Scientist: The starting design is a nanobody against a helix-turn-helix domain-containing protein from Cupriavidus sp. amp6. How does it sit?

Target: MKCTIELNDVEKRTLQELALGHPYEDFRARGQGMVLLDAGQRVHEIATQLDVSKKTVYNWMNAWREKGLCGLLNGHKGGRPRSLSEDM

Starting nanobody: QVQLVESGGGLVQAGGSLRLSCAASESLSSLDRVGWFRQAPGPEREFVATIYIETGFTYYRNSVKGRFTISRDNAKNTVYLQMNNMKPEDTAVYYCAAVLRGRSSSDRSPRYWGQGTQVTVSS

This is the structural model for those sequences.
């Protein structure tokens, strides 16, 4: 039943900015995934679009529900940073 | 309660373009977001694109990125979907959907749907 996420205004802004500007790709993907859930895209389609498993998307949803942004930022694995947004 | 009326559907050859319009009965400023969904033969409507009204941020399903553009005209209370380089797999009934802005950060807002407009892409 809880296959959807609804974000309040502050949460939307935060996750939209995470999706656009975070230096690590996996955090950008998590931000994008959460906003796509809010926008109405289905978990399996998000998984395909972001090249992750459905389980990964459900883990993002659970982490967000449990701890909010802190949950999403836990377990950072280090992706390829975007070179244009990477600061020295 | 928001009324949404889609228009602009029709028959187009592969590679062609169409623009869909979604006219809202209320000011777009009263909406949180407006999106387009589509349903081909099958059980589910699939997400196509959404625009968040306050920020202007847009999000797309991957298969339409670079080909489709969602936009809005606040003065006309209308959201558009410009569909370029269309493919037979884009054939579907396209639905406009809107979510009203909540009164507080904790309010849940329902999603309202238009009646749909048929888009057919022939090869």
């Amino acid at each position: 039943m809880k296959c959807t996420i609804e974000l309040n205004d502050v949460e939307k802004r935060t996750l939209q900015e995470l999706a656009l500007g975070h230096p690590y790709e996996d955090f950008r993907a998590r931000g994008q995934g959460m906003v796509l859930l809010d926008a109405g895209q289905r978990v399996h389609e998000i998984a395909t679009q972001l090249d992750v498993s459905k389980k990964t998307v459900y883990n993002w949803m659970n982490a967000w529900r449990e701890k909010g942004l802190c949950g999403l930022l836990n377990g950072h694995k280090g992706g390829r940073p975007r070179s244009l947004s990477e600061d020295m | 309660q928001v009324q949404l009326v889609e228009s602009g559907g029709g028959l187009v050859q592969a590679g062609g373009s169409l623009r869909l319009s979604c006219a809202a009965s209320e000011s777009l400023s009263s909406l949180d977001r407006v999106g387009w969904f589509r349903q081909a033969p099958g059980p589910e409507r699939e997400f196509v694109a959404t625009i968040y009204i306050e920020t202007g941020f847009t999000y797309y399903r991957n298969s339409v990125k670079g080909r489709f553009t969602i936009s809005r005209d606040n003065a006309k209370n209308t959201v558009y979907l410009q569909m370029n380089n269309m493919k037979p797999e884009d054939t579907a009934v396209y639905y406009c959907a809107a979510v009203l802005r909540g009164r507080s950060s904790s309010d849940r807002s329902p999603r309202y749907w238009g009646q749909g407009t048929q888009v057919t892409v022939s090869s």

Colleague: It lies against a mostly helical surface. Numbering runs sequentially along each chain, not by an antibody scheme. The binder's CDR2 aromatics, Tyr52, Phe57 and Tyr59, cover a patch including target Gln16, Leu20 and Val35. In CDR1, Asp32 and Arg33 form salt bridges with target Lys12 and Asp38, while the framework reaches target Arg42, Glu45 and Gln49. All structures and outcomes here are computed, and none is confirmed by experiment.

Scientist: What happens with tyrosine 52 to methionine and arginine 108 to serine?

Colleague: That mutant ranks lower than the starting design, our reference, and has no reliable placement. Tyr52 hydrogen-bonds to target Asp38 and the backbone of Val35 and Ala39, which methionine cannot reproduce. Arg108 in CDR3 only grazes target Glu6, so losing the tyrosine is the likelier cause.

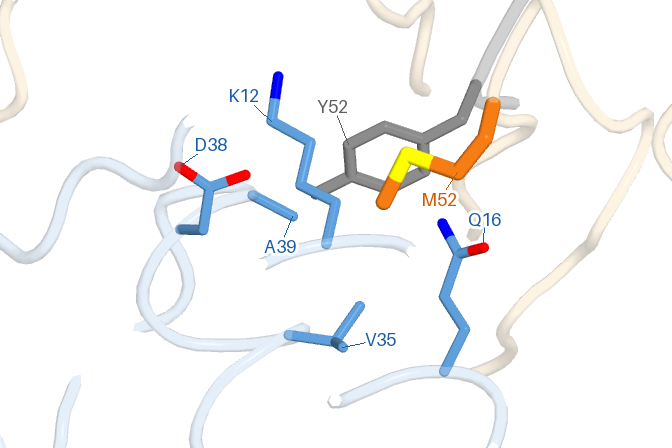
Tyrosine 52 to methionine near target Val35, Asp38 and Ala39, with the old side chain gray, the new orange and target residues blue. Here and below, any dashes link polar atoms that lie close in one sampled model; the text counts only contacts that most of the models share.

Scientist: And aspartate 32 to serine, arginine 33 to valine and tyrosine 52 to arginine?

Colleague: The combination scores below the reference, with its pose uncertain. Both CDR1 salt bridges and the tyrosine ring go at once, so no single replacement can be blamed.

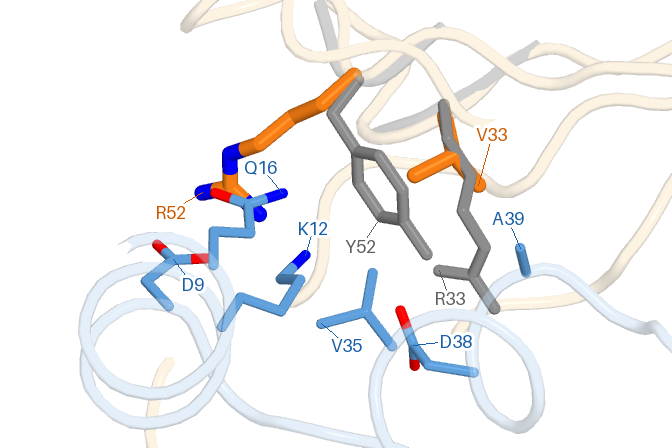
Tyrosine 52 to arginine and arginine 33 to valine, overlaid on the earlier pose near target Lys12, Val35 and Asp38.

Scientist: What about serine 109 to isoleucine, in CDR3?

Colleague: It is computed to be unfavorable, and the binder finds no dependable position. Ser109 merely brushes target Glu6, so the contacts don't explain this.

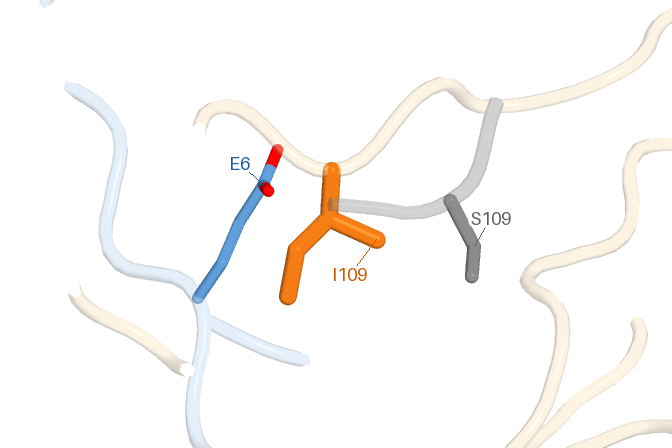
Serine 109 to isoleucine beside target Glu6.

Scientist: Tyrosine 59 to phenylalanine, with arginine 103 to threonine?

Colleague: This mutant ranks higher and becomes the reference. Tyr59 lies against target Gln16, Val35 and Leu36; Phe59 trades Leu36 for Ala19 and Leu20. Binder Tyr52 also shifts from target Ala39 toward Gln16. Dropping the hydroxyl plausibly suits this nonpolar patch. Neither residue at CDR3 position 103 makes a lasting contact, though its contribution isn't separated.

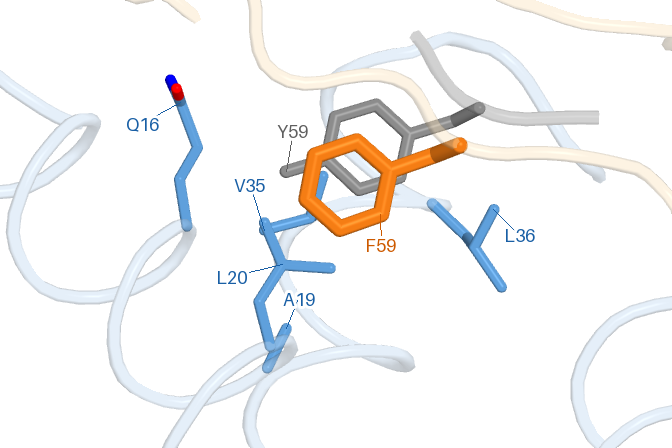
Tyrosine 59 to phenylalanine among target Gln16, Ala19, Leu20, Val35 and Leu36.

Scientist: How do glutamate 54 to alanine and aspartate 107 to glycine fare?

Colleague: They score about level with the reference, which stays. Glu54 in CDR2 loses a faint touch on target Arg13, and Asp107 in CDR3 its contact with target Thr4. Neither seems important in this pose.

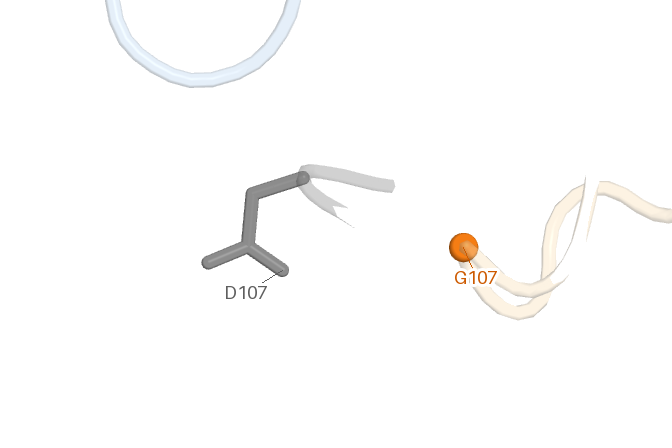
Aspartate 107 to glycine, with the old binder overlaid on the new pose and no target residue close enough to draw.

Scientist: Aspartate 32 to valine, plus threonine 55 to serine?

Colleague: That ranks far lower, with no trustworthy pose. Valine cannot keep Asp32's salt bridge to target Lys12. Thr55 in CDR2 hydrogen-bonds to target Gln16, and serine retains a hydroxyl, so I suspect the valine more.

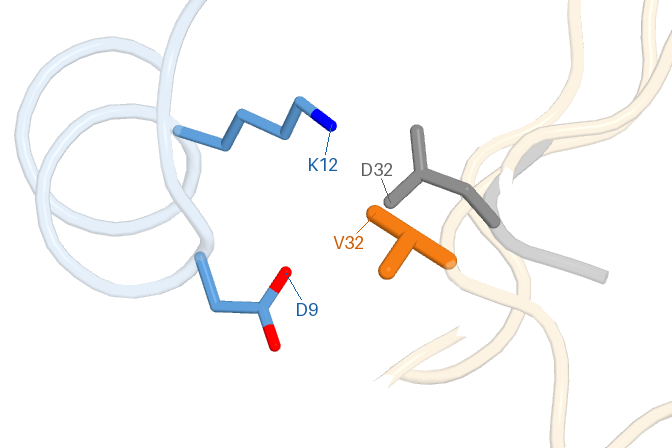
Aspartate 32 to valine near target Asp9 and Lys12.

Scientist: What of phenylalanine 57 to threonine and threonine 103 to alanine?

Colleague: The pair is computed to be unfavorable, and the placement becomes doubtful. Phe57 spans target Gln16, Glu17 and Leu20, while Thr103 has no stable partner. Threonine is probably too small to cover that stretch of helix.

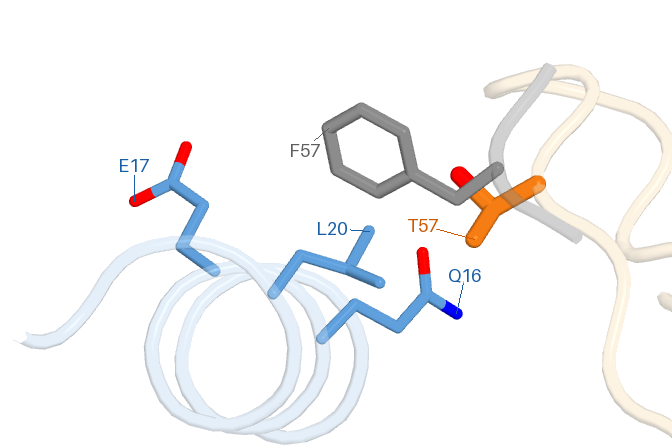
Phenylalanine 57 to threonine beside target Gln16, Glu17 and Leu20.

Scientist: And arginine 111 to alanine alone?

Colleague: The ranking is essentially unchanged, and the reference stands. This CDR3 arginine hydrogen-bonds to the backbone of target Asp38 and Ala39, whereas alanine holds no contact. Those bonds appear dispensable.

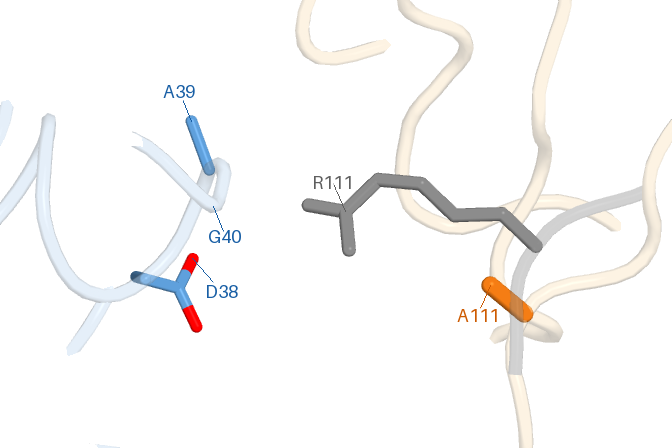
Arginine 111 to alanine near target Asp38, Ala39 and Gly40.

Scientist: Take aspartate 32 to valine, tyrosine 52 to asparagine and arginine 108 to glutamate.

Colleague: That mutant scores far below the reference and cannot be placed with confidence. The salt bridge to target Lys12 goes, and asparagine is probably too short to bridge target Val35 and Asp38 as Tyr52 does. Arg108 only skims target Lys2 and Thr4, though the three effects can't be separated.

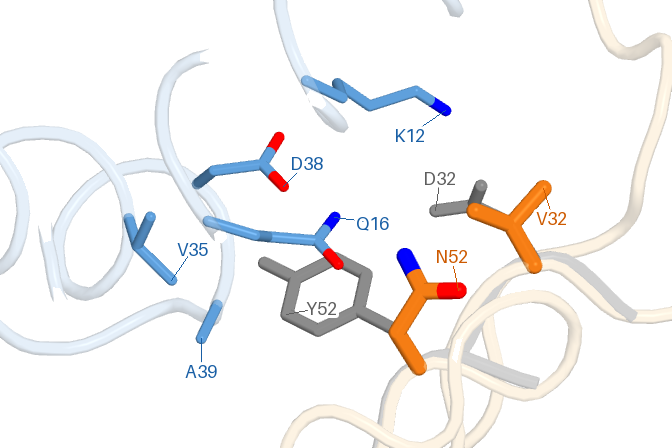
Tyrosine 52 to asparagine and aspartate 32 to valine, overlaid on the earlier pose near target Lys12, Val35 and Asp38.

Scientist: What does phenylalanine 57 to tyrosine do?

Colleague: It is computed to be favorable, giving a new reference. The ring still rests on target Gln16, Glu17 and Leu20, and now there is a hydrogen bond to Glu17. With only one replacement, the added hydroxyl is the natural explanation.

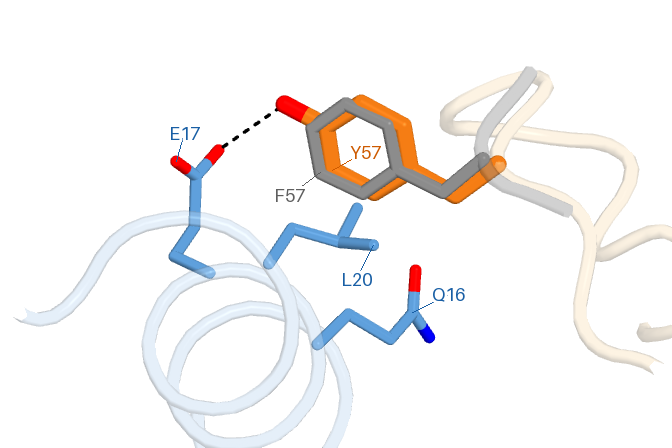
Phenylalanine 57 to tyrosine alongside target Gln16, Glu17 and Leu20.

Scientist: Tyrosine 52 to histidine, glutamate 54 to tyrosine and aspartate 107 to arginine?

Colleague: Together they rank far lower, leaving the pose unresolved. In this reference Glu54 forms a salt bridge with target Arg13, which tyrosine cannot. Histidine may fall short of Tyr52's hydrogen bonds to target Val35 and Asp38, and the charge beside target Thr4 is reversed. Any of these could contribute.

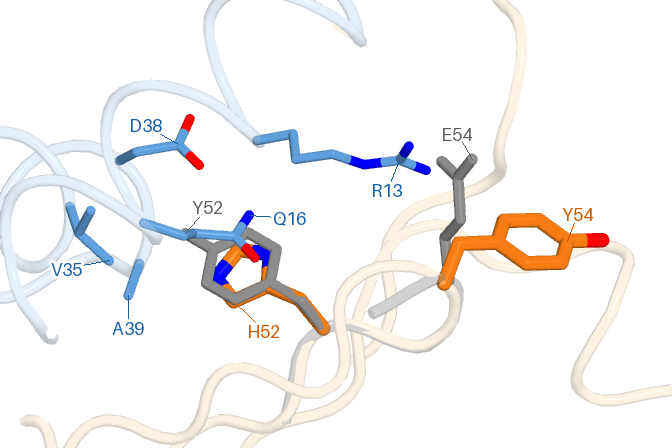
Tyrosine 52 to histidine and glutamate 54 to tyrosine, overlaid on the earlier pose near target Arg13, Val35 and Asp38.

Scientist: How about aspartate 32 to glutamine with glutamate 54 to tryptophan?

Colleague: These score far below the reference, without a convincing pose. The acids paired with target Lys12 and Arg13 both give way to larger, neutral residues. Since alanine was tolerated at 54 earlier, bulk may matter as well as charge.

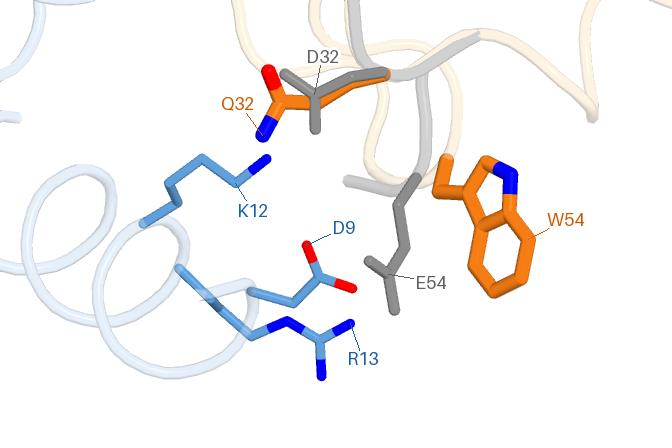
Aspartate 32 to glutamine and glutamate 54 to tryptophan, overlaid on the earlier pose near target Asp9, Lys12 and Arg13.

Scientist: And arginine 33 to tryptophan?

Colleague: That is computed to be strongly unfavorable, and no clear placement emerges. Arg33 engages target Asp38 through a salt bridge and a bond to its backbone. Either losing these or crowding the site with a rigid ring could be responsible.

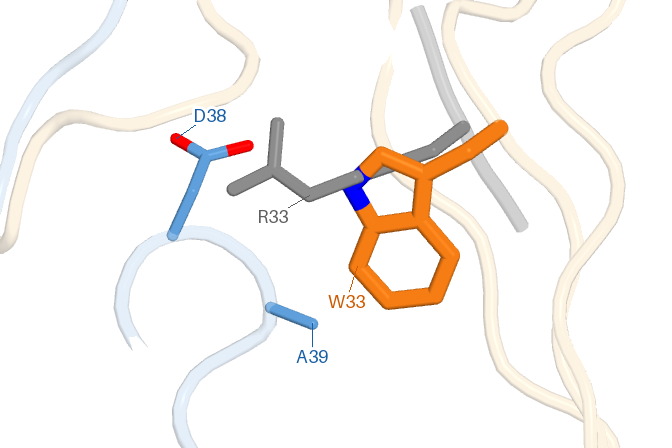
Arginine 33 to tryptophan beside target Asp38 and Ala39.

Scientist: What about aspartate 32 to serine, glycine 102 to lysine and serine 105 to histidine?

Colleague: The mutant scores above the reference and replaces it. Ser32 hydrogen-bonds to target Lys12, keeping a polar link without aspartate's likely repulsion from target Asp9 and Asp38. In CDR3, Lys102 reaches target Asn8 where glycine had no steady contact, and His105 loses serine's glancing ones. The credit belongs to the set.

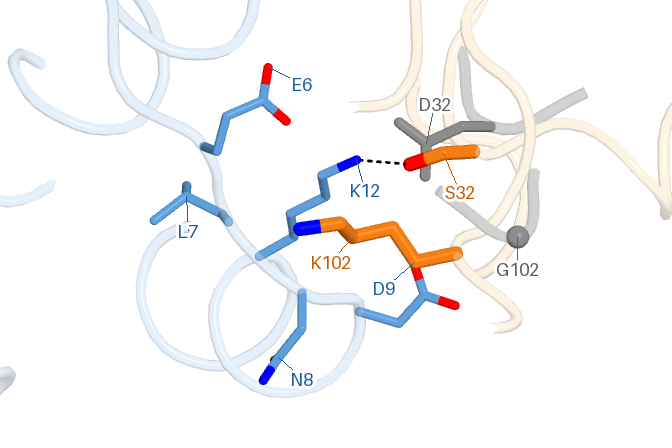
Aspartate 32 to serine and glycine 102 to lysine near target Asn8, Asp9 and Lys12.

Scientist: Suppose we take tyrosine 57 to phenylalanine and lysine 102 to glycine.

Colleague: Those reversions rank far lower. Phe57 keeps target Gln16 and Leu20 but loses Glu17, and Gly102 lets go of target Asn8. That fits the earlier gain from the hydroxyl, though the lysine's share is unknown.

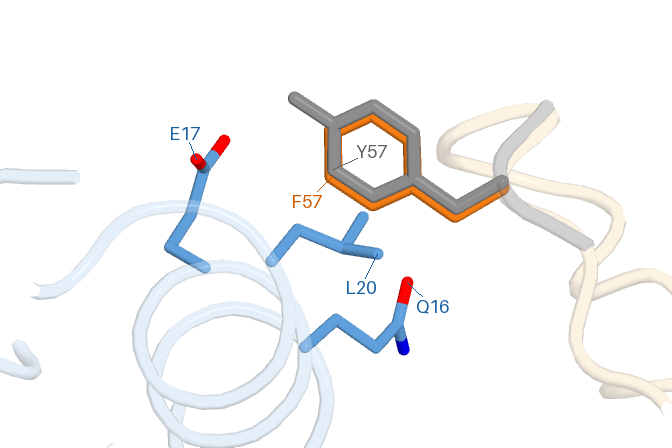
Tyrosine 57 to phenylalanine near target Gln16, Glu17 and Leu20.

Scientist: Glutamate 54 to leucine and tyrosine 57 to asparagine?

Colleague: They are computed to be very unfavorable, and the pose is unreliable. Leucine cannot pair with target Arg13. Asparagine is polar but lacks the ring covering target Gln16 and Leu20, so hydrogen-bonding ability alone may be insufficient at 57.

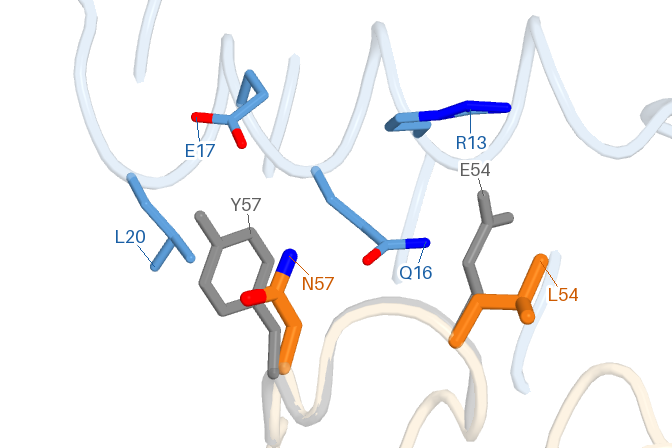
Tyrosine 57 to asparagine and glutamate 54 to leucine, overlaid on the earlier pose near target Arg13, Glu17 and Leu20.

Scientist: What comes of phenylalanine 59 to histidine?

Colleague: It scores far below the reference. His59 contacts target Val35 and Leu36 but gives up Gln16, Ala19 and Leu20, and binder Glu54 ends up near the like-charged target Asp9. Tyrosine also missed Ala19 and Leu20, suggesting that this spot prefers a wholly nonpolar ring.

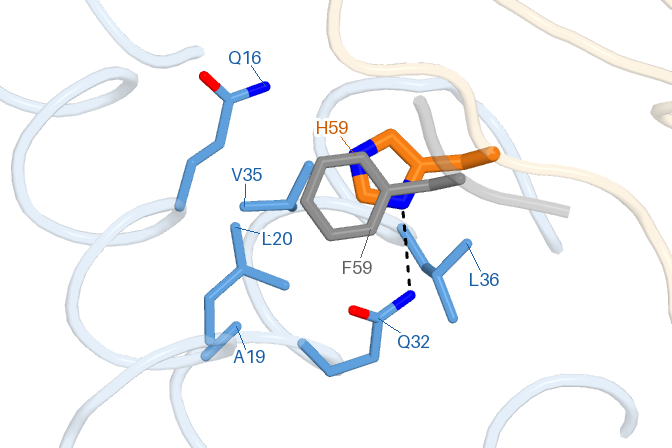
Phenylalanine 59 to histidine among target Gln16, Ala19, Leu20, Val35 and Leu36.

Scientist: And arginine 33 to asparagine with threonine 103 to tyrosine?

Colleague: This mutant ranks far higher and becomes the reference. Asn33 gives up the salt bridge to target Asp38 and only brushes the target, but it also removes a positive charge near target Lys12. Tyr103 lightly touches target Asn8 and Asp9, while binder Arg101 and Lys102 gain contacts with Asp9. Neither replacement is isolated, but the bridge is evidently dispensable here, so tryptophan's problem may have been bulk.

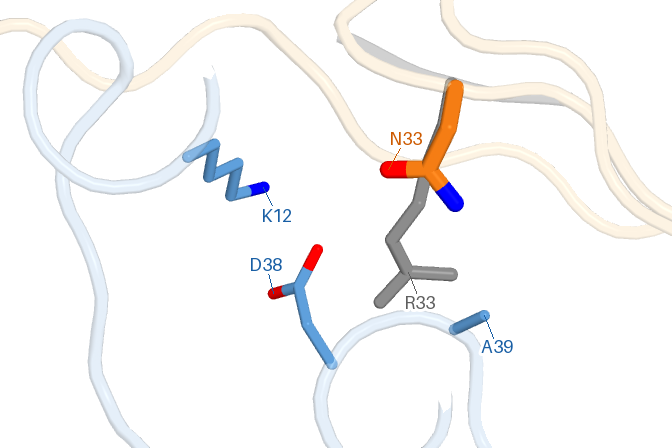
Arginine 33 to asparagine near target Lys12, Asp38 and Ala39.

Scientist: Which design is best overall?

Colleague: That one, which ranks far above the start and has a confidently predicted interface. It carries Ser32, Asn33, Tyr57, Phe59, Lys102, Tyr103 and His105.

Final nanobody: QVQLVESGGGLVQAGGSLRLSCAASESLSSLSNVGWFRQAPGPEREFVATIYIETGYTFYRNSVKGRFTISRDNAKNTVYLQMNNMKPEDTAVYYCAAVLRKYSHSDRSPRYWGQGTQVTVSS

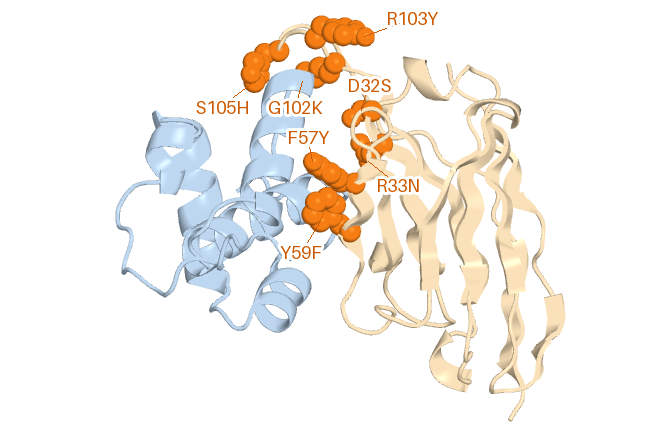
The whole final complex, with the target pale blue, the binder pale orange and side chains that differ from the start as orange spheres.

Scientist: So what does this target want from a binder?

Colleague: The predictions favor three CDR2 aromatics: Tyr52 bonding to target Val35 and Asp38, Tyr57 covering target Leu20 and bonding to Glu17, and nonpolar Phe59 against target Ala19, Leu20 and Val35. Tyr52 is less certain, because it is never replaced alone.

Around these, they favor small, neutral polar residues at binder positions 32 and 33, near target Lys12 and Asp38, and complementary charges farther out. Binder Glu54 pairs with target Arg13, Arg101 with target Asp9, and Lys102 with target Glu6. The framework's Glu44 and Arg61 pair with target Arg42 and Glu45, though their importance is untested.

The predictions argue against tryptophan at binder position 33, histidine at 59 and isoleucine at 109. From combined replacements, they also caution against valine at 32, bulky residues at 54, and giving up the tyrosine ring at 52 or 57.